Mutating a minibinder against Cyclin-D1-binding protein 1

The target is Cyclin-D1-binding protein 1 from a ray-finned fish (Actinopteri), possibly one domain of it: MAADNCAGNVSLSLRNLLNSIHCVRDRVRDGESNESDGAFNLSNFWDTLNQAVKAVSQEATKLSLAFSKPPLPSQQDGEKLSESMMKSVLTLSTVYYWLPKSQGISLRRHVRDATVEVLEGVSQLVEVILNSPLQSLSQEQLTSTGSVWSACDQFAQLPQDNKAAVLLVLSAQIGVVKDAIEEIEQALSEAQDPFSDVLDDDQDGDEPRGNQDTYWSDKDRRVIGPCQGLMKASAACLRKLVSAIKANGNVTTPQNLSQLDDLADISKEISPGVDDLALCLYPPMDYSGVESNVSKLAALLKKVLGIIRSSHVCGESELTWVQFLDGAIDHNLQKTRDLIQQDG

The starting design is a 91-residue minibinder: MKEFVRKNGLGGKTIKELMEIMDGMDISEQSELMSAVFSAGLNALIYGDEYDVDPNDPNVLYFEEEDLEEINQLYAKYLKNKAEAEAEANQ

The two are predicted to dock like this:
């Protein structure tokens, strides 16, 4: 138990490394960047960040190789490997902290999330080594090392300014919203196909078509129509916003940069609103839930259109499709309310 | 060929022109037509190819062929009913 225990000391060095990496990861994930000191150079930032992430990848490879087969590293070699890895981790996190808020909040979030992915990958690699200290290269160790490489390689795909960062956010939202639209369209098509013969001639029996709770009534099908219209207005709004940002968006002033961040932030609320409405549409339909969620989604979309109108991305040609969406939202909202209240 | 079909009837109009046409109708009489126009326009905005943009005005909506056919049938019915109502009022 004395200071002569070499196996315990290597394991302790790796445990201390793991704990330190977790601490850094938590600070990067939850912390805010410092304010710019006014000497910031974006090109130098990218060069420095790429060098820092390459160093982490190289240290992960060195660490994995050192523990891949006997003999295991000595106490001195284990401490040196741990110190070298920790230096690379601290350097990467320090470079991330240099990115000021004035370069864009959406951009900072992309770099932060990529940095956290690297730190989590390194953390997992160290943990695998601690839990499987001997033997030839294990499958777990190879997979964990590959995950670090993959996380580091993602830095080449980071958006290079806040315009690109906001476009990535919005583009991801389009896909998610379109998937929700297509999911309910497919469900309606499948329900109609299996049950179409029943509507023709089968009025006497209760055929096994699954639970009666799984069928849309005639009223349900009428209510779904304008609800689908609002889901589609959500997707159309996001797609046209992306086009407007591509055409007119810029990061040349603090105001324009902030407007892009505001658009990204409000747009993130759209997919949850679409999902909440969609869940109410499945049998048995919750008409009170439909009314509540259609009103919430319509109000959200109107707020998004208002932010678009006041932003630099909205020129005269954009106002025209904004007006169309505004009318489509009003029409579908009112049609939903009317159909819910009708007997029939 | 699809471009020719898209440009005829209500499909070859700008968003502004479509909204003006619909604004001139009694909303209670034309709820089905308005629903069809908004639905087709939303599909065009979601799925429309950038190459479908009119080079003279990017706000022209190009409806899919099936949507355009439905809209034009509903619009023709509206015009027929309007003409019959006017003819009866003059008797």
């Amino acid at each position: 138990m004395a200071a002569d225990n070499c196996a315990g000391n290597v394991s302790l060095s790796l445990r201390n490394l793991l704990n330190s990496i977790h601490c850094v990861r938590d600070r990067v994930r939850d912390g805010e960047s410092n304010e710019s000191d006014g000497a910031f150079n974006l090109s130098n930032f990218w060069d420095t960040l790429n060098q820092a992430v390459k160093a982490v990848s190289q240290e992960a490879t060195k660490l994995s190789l050192a523990f891949s087969k006997p003999p295991l590293p000595s106490q001195q070699d284990g401490e040196k490997l741990s110190e070298s890895m920790m230096k690379s981790v601290l350097t990467l996190s320090t470079v991330y902290y240099w990115l000021p808020k004035s370069q864009g909040i959406s951009l900072r979030r992309h770099v932060r999330d990529a940095t956290v992915e690297v730190l989590e990958g390194v953390s997992q690699l160290v943990e695998v080594i601690l839990n499987s200290p001997l033997q030839s290269l294990s499958q777990e160790q190879l997979t964990s090392t590959g995950s670090v490489w993959s996380a580091c390689d993602q830095f080449a795909q980071l958006p290079q300014d806040n315009k690109a960062a906001v476009l990535l956010v919005l583009s991801a939202q389009i896909g998610v919203v379109k998937d929700a639209i297509e999911e309910i369209e497919q469900a309606l098509s499948e329900a109609q196909d299996p049950f179409s013969d029943v509507l023709d001639d089968d009025q006497d029996g209760d055929e096994p078509r699954g639970n009666q709770d799984t069928y849309w009534s005639d009223k349900d099908r009428r209510v779904i129509g304008p609800c689908q219209g609002l889901m589609k207005a959500s997707a159309a709004c996001l797609r046209k916003l992306v086009s407007a940002i591509k055409a007119n968006g810029n990061v040349t002033t603090p105001q324009n940069l902030s407007q892009l961040d505001d658009l990204a932030d409000i747009s993130k609320e759209i997919s949850p609103g679409v999902d909440d409405l969609a869940l109410c549409l499945y049998p048995p339909m919750d008409y009170s839930g439909v009314e509540s969620n259609v009103s919430k989604l319509a109000a959200l979309l109107k707020k998004v259109l208002g932010i678009i109108r006041s932003s630099h991305v909205c020129g005269e040609s954009e106002l025209t499709w904004v007006q169309f969406l505004d009318g489509a939202i009003d029409h579908n909202l009112q049609k939903t309310r009317d159909l819910i209240q009708q007997d029939g | 060929m699809k471009e020719f079909v898209r440009k005829n009837g209500l499909g070859g109009k700008t968003i502004k022109e479509l909204m003006e046409i619909m604004d001139g109708m009694d909303i209670s009489e034309q709820s089905e037509l308005m629903s069809a126009v908004f639905s087709a326009g939303l599909n065009a905005l979601i799925y429309g190819d950038e190459y479908d943009v009119d080079p003279n005005d990017p706000n022209v909506l190009y409806f899919e062929e099936e949507d355009l056919e439905e809209i034009n049938q509903l619009y023709a019915k509206y015009l027929k009913n309007k003409a019959e109502a006017e003819a009866e009022a003059n008797q």

All structures and binding changes described here are computational predictions rather than experimental observations.

The site is a helical surface. Target F324 and the small residues G229, A233, A236, G327 and A328 form a nonpolar patch, bordered by H331 and the basic K178, K232, R239, K240 and K335. The binder's third helix lays F38, L42, L45 and I46 across this surface, while its S31, S35 and N43 form hydrogen bonds at the border. Each trial mutates the reference, the best design so far, which is initially the starting design.

Trial 1. S35N/E50V decreases predicted affinity. Binder S35 hydrogen-bonds to target H331, whereas N35 bonds to K335, and binder S31 loses its own bond to that lysine. V50 gives up a marginal contact with target R239, which gains a salt bridge to binder D49. Losing the serine bonds may be the cost, though the two mutations are not separated. Neither is kept.

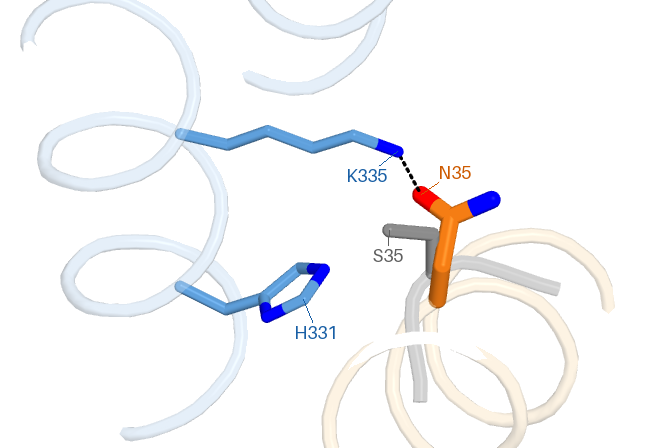
S35N beside target H331 and K335, with the old side chain gray, the new one orange and target residues blue. The close-ups each come from a single predicted structure, whose polar contacts are dashed; the text counts only contacts that most of the models share.

Trial 2. M19Y/F38M is computed to be unfavorable, so the reference stays. Binder position 19 only grazes the target with either side chain. M38 meets the same target residues as F38, namely F324, G327, A328 and H331, and binder L45 adds a contact with L325. The contacts alone do not explain the decline, but a flexible methionine may cover this patch less well than a flat ring.

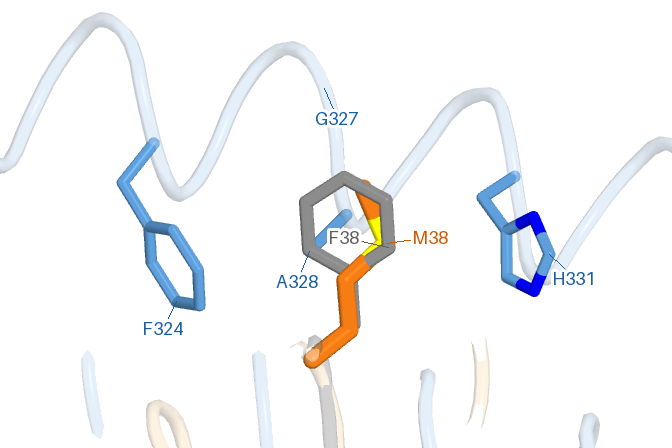
F38M with target F324, G327, A328 and H331.

Trial 3. I46N/E50D leaves predicted affinity about the same and is not adopted. Binder I46 rests against target K178, K232, A235 and A236. N46 still touches both alanines and adds hydrogen bonds, including to the backbone of K232 and A236. Binder D50 forms a salt bridge with target R239, while Y47 loses contact with target K178. New polar bonds may offset the lost packing.

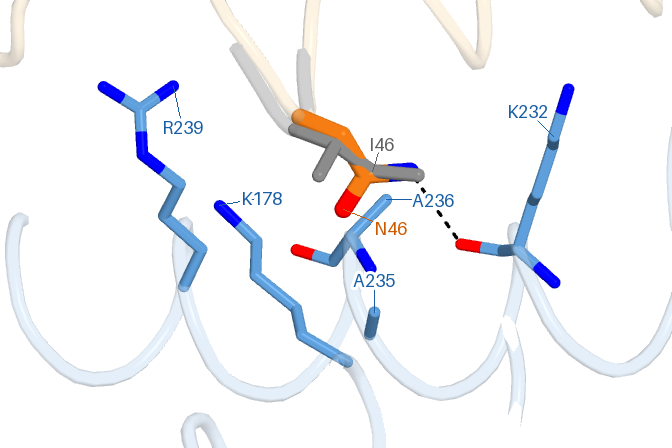
I46N among target K178, K232, A235, A236 and R239.

Trial 4. With I46R/Y47R, the design is predicted to bind far more weakly and is discarded. In the reference, both binder residues lie against target K178, and I46 also touches K232. The variant cannot be placed reliably, so its contacts are unknown. Repulsion between the added arginines and these lysines is a reasonable inference.

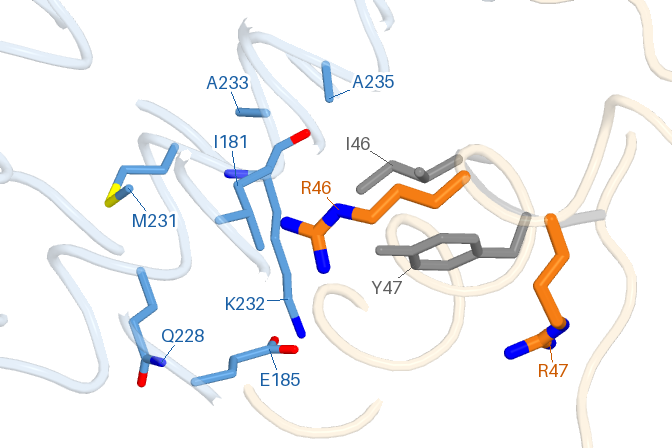
I46R/Y47R laid onto the reference pose, with target residues including I181, E185, K232 and A235.

Trial 5. L42Y/L61I is expected to hurt greatly, and the reference stands. Binder L42 sits amid target G229, K232, A233, F324 and A328, whereas L61, in a binder loop, only brushes F324. No dependable complex emerges for the variant. Tyrosine may be too large and polar for the leucine's space, although L61I could contribute.

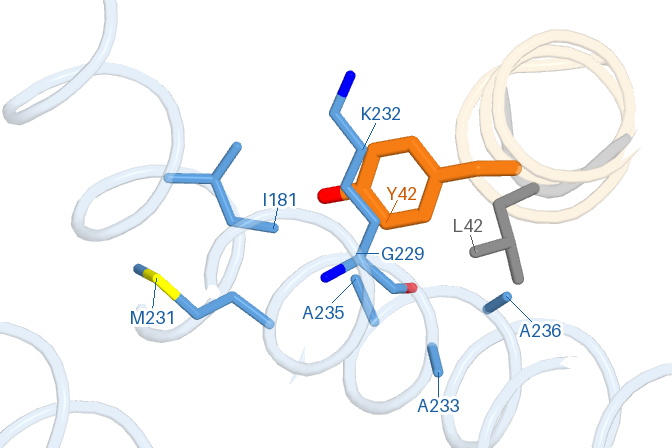
L42Y superimposed on the reference pose, near target G229, K232, A233 and A236.

Trial 6. K16R/F38V/L42M sharply decreases predicted affinity and is dropped. Binder K16 is peripheral, just reaching target T320, but F38 and L42 both press against target F324 and A328. The new binding geometry is uncertain. Valine is shorter than phenylalanine and less suited to a helix, so introducing it while also reshaping position 42 may undo the central packing.

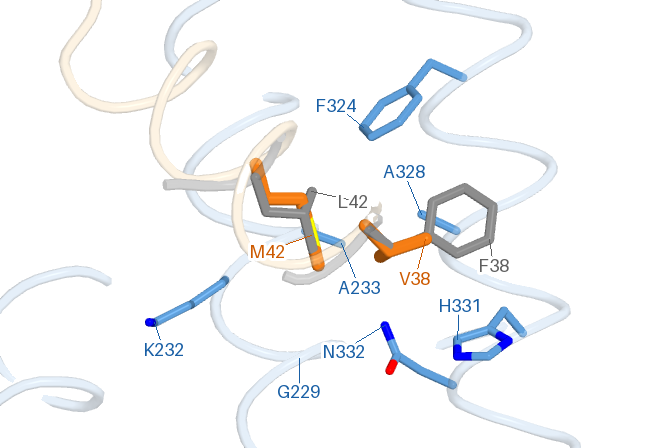
F38V/L42M with target residues including K232, F324, A328 and H331.

Trial 7. N43D/G48D increases predicted affinity and becomes the reference. At binder position 43, a hydrogen bond to target K232 becomes a salt bridge. D48, in the loop after the third helix, pairs with target R239 and K240, while binder L45 loses its backbone hydrogen bond to R239. Both carboxylates complement the basic border, which probably explains the gain, but this trial cannot apportion it.

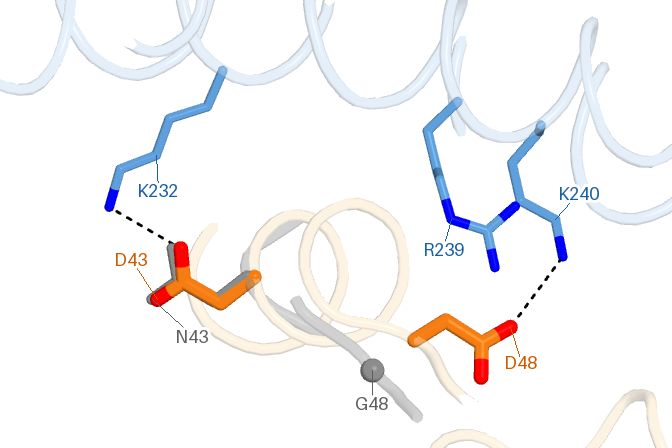
N43D/G48D beside target K232, R239 and K240.

Trial 8. S35T/L42W/Y47F is computed to be strongly unfavorable and is set aside. In the reference, binder S35 bonds to target H331 and K335, L42 occupies the central patch, and Y47 leans on target K178. The variant has no trustworthy placement. As in trial 5, a bulky aromatic at position 42 may keep the helices apart, though the other mutations remain suspects.

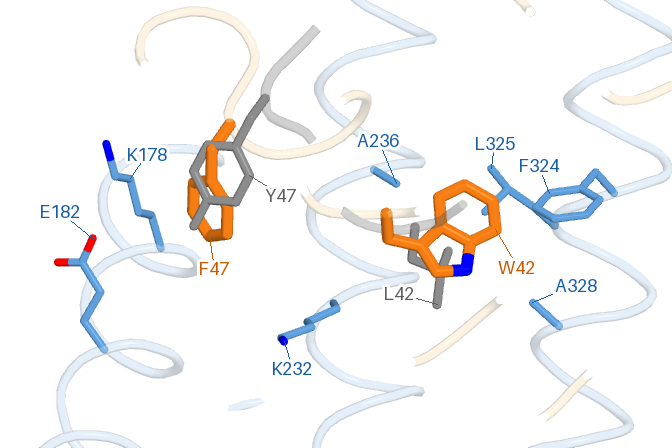
L42W/Y47F with target residues including K178, E182, K232 and F324.

Trial 9. For I15S/F38W, predicted affinity decreases steeply, leaving the reference in place. Binder I15, on the second helix, contacts target T320, W321 and F324 in the starting design, and F38 lies over G327 and A328. How the variant would sit is unresolved. Serine removes nonpolar surface and tryptophan may overfill a close fit, so either could be responsible.

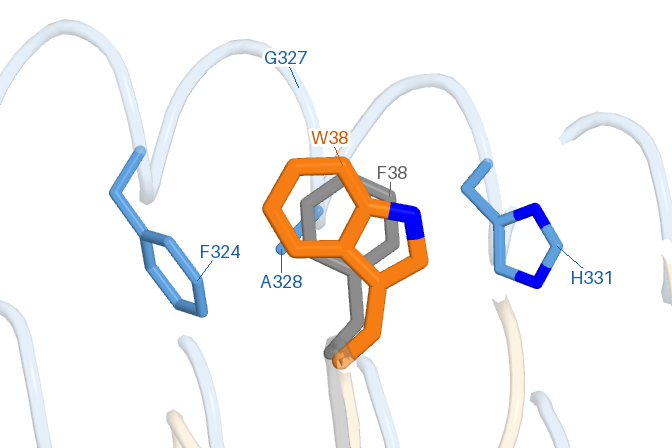
F38W beside target F324, G327, A328 and H331.

Trial 10. The L45E/Y47E variant is predicted to bind much more weakly and is rejected. Binder L45 touches target K240 and F324 in the reference, and Y47 touches K178. The glutamates' contacts cannot be assigned with confidence. Nearby lysines make acids look attractive, but the original side chains probably supply packing against the lysines' hydrocarbon stems and the F324 ring that charge cannot replace.

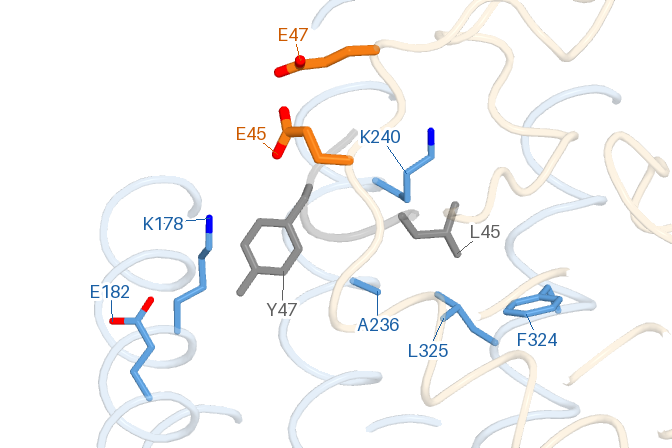
L45E/Y47E laid onto the reference pose, with target residues including K178, E182, K240 and F324.

Trial 11. D48G/A87E is computed to be roughly neutral, so the reference keeps D48. Restoring glycine removes the salt bridges to target R239 and K240, while binder L45 regains its backbone bond to R239. Binder position 87, on the fourth helix, has no lasting target contact either way. This suggests that N43D supplies most of the gain in trial 7.

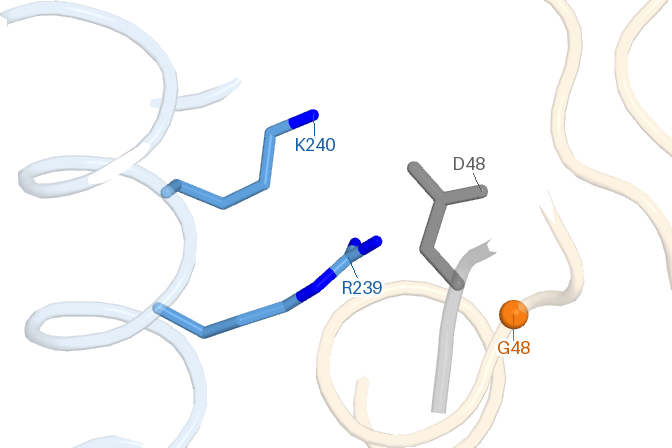
D48G next to target R239 and K240.

Trial 12. F38H/L45Y is expected to hurt substantially and is not carried forward. Both original binder residues contact target F324, and the variant yields no reliable arrangement for comparison. Histidine makes position 38 more polar, and tyrosine adds bulk and a hydroxyl at 45. Either might disturb the nonpolar cluster around the target ring.

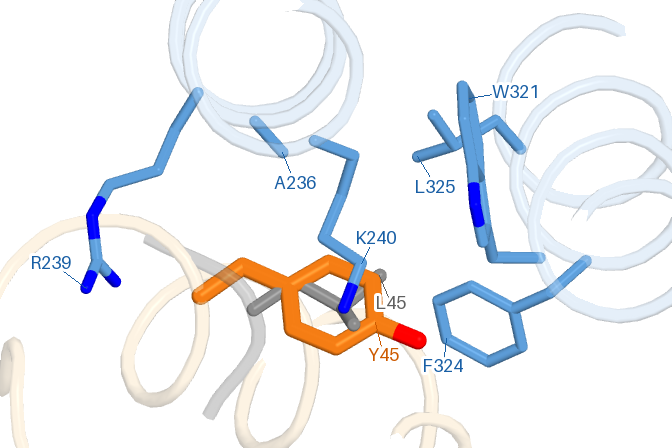
L45Y among target A236, R239, K240, W321, F324 and L325.

Trial 13. I27N/M34R makes little difference to predicted affinity, and the reference is unchanged. Binder position 27 has no persistent target contact before or after. R34 lies against target H331 as M34 does, so arginine's long stem may stand in for methionine here.

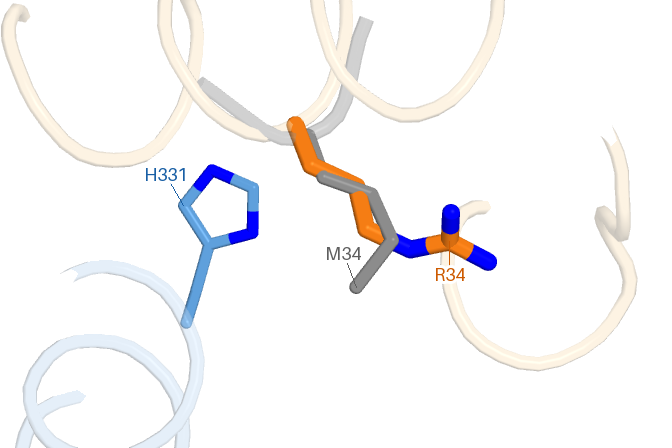
M34R beside target H331.

Trial 14. S31D/S39M/G41A is predicted to bind far more tightly and becomes the reference. Binder S31 only skims target H331 and K335 in the previous reference, whereas D31 makes a backbone hydrogen bond to H331 and a salt bridge to K335. M39 reaches target Q228, G229 and K232, where serine has no steady contact, and A41 turns a glancing contact with target F324 into packing. The binder also shifts: its Y47 bonds to target E182, E50 pairs with K178, and D43 packs against K232. Binder I15 loses contact with target T320 and F324, and L42 with A328. Added packing and charge pairing plausibly outweigh these losses, and alanine may steady the helix, but no single mutation can be credited.

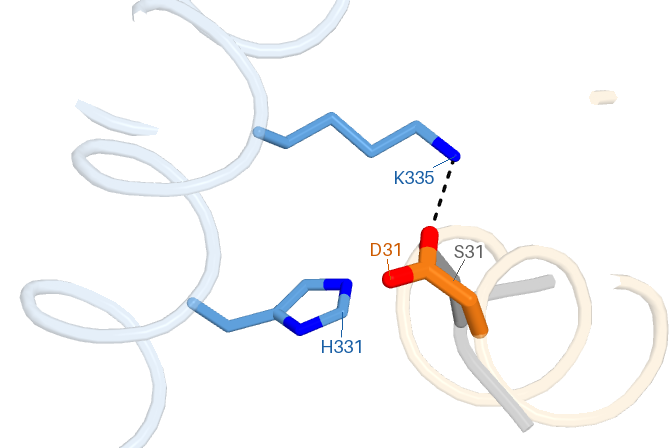
S31D with target H331 and K335.

Trial 15. S28D/D48G has essentially no effect on predicted affinity and is not retained. Binder position 28 makes no stable target contact as either residue. D48 now simply rests against target R239, and glycine reduces that to a light touch. As in trial 11, this side chain appears dispensable.

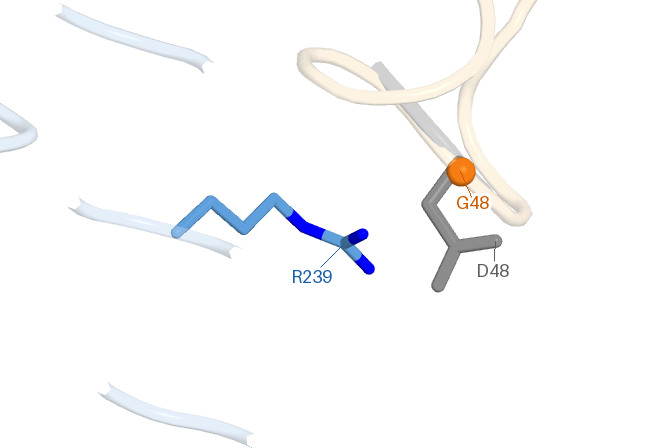
D48G beside target R239.

The best design overall comes from trial 14. It carries S31D/S39M/G41A/N43D/G48D and is predicted to bind far more tightly than the start: MKEFVRKNGLGGKTIKELMEIMDGMDISEQDELMSAVFMAALDALIYDDEYDVDPNDPNVLYFEEEDLEEINQLYAKYLKNKAEAEAEANQ

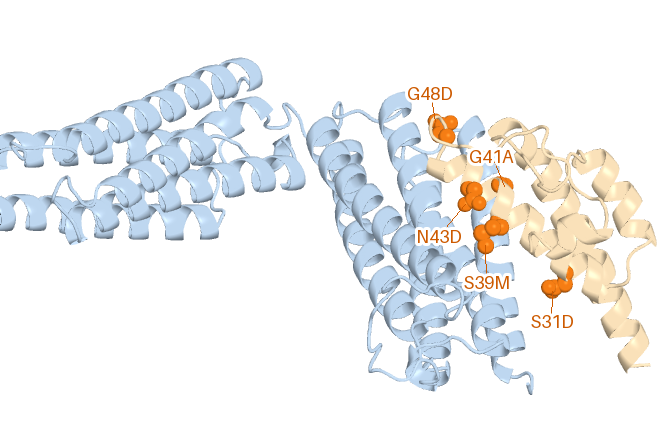
The final complex, with the target pale blue, the binder pale orange and the side chains that differ from the start as orange spheres.

In this confidently modelled interface, the binder's fourth helix also takes part. Its L68, I71 and N72 contact target F324, Y75 lies against target G327 and H331, and E65 pairs with target K240.

For this target, the predictions favor a helix with a closely fitted nonpolar face: phenylalanine at binder position 38 and leucines at 42 and 45, all gathered around target F324. They also favor acids that reach the bordering lysines, with binder D43 facing K232 and D31 facing K335. The latter is supported only as a set with a long nonpolar side chain at 39 and a small one at 41. Binder I46 and Y47 cover the edge near target K178, while positions 34, 46 and 48 tolerate at least some change. Although the evidence comes from combined mutations, the predictions argue against large aromatics at 42, replacing F38, charge or extra bulk at 45, and arginines at 46 and 47. Acids appear useful where they add a salt bridge without sacrificing nonpolar packing.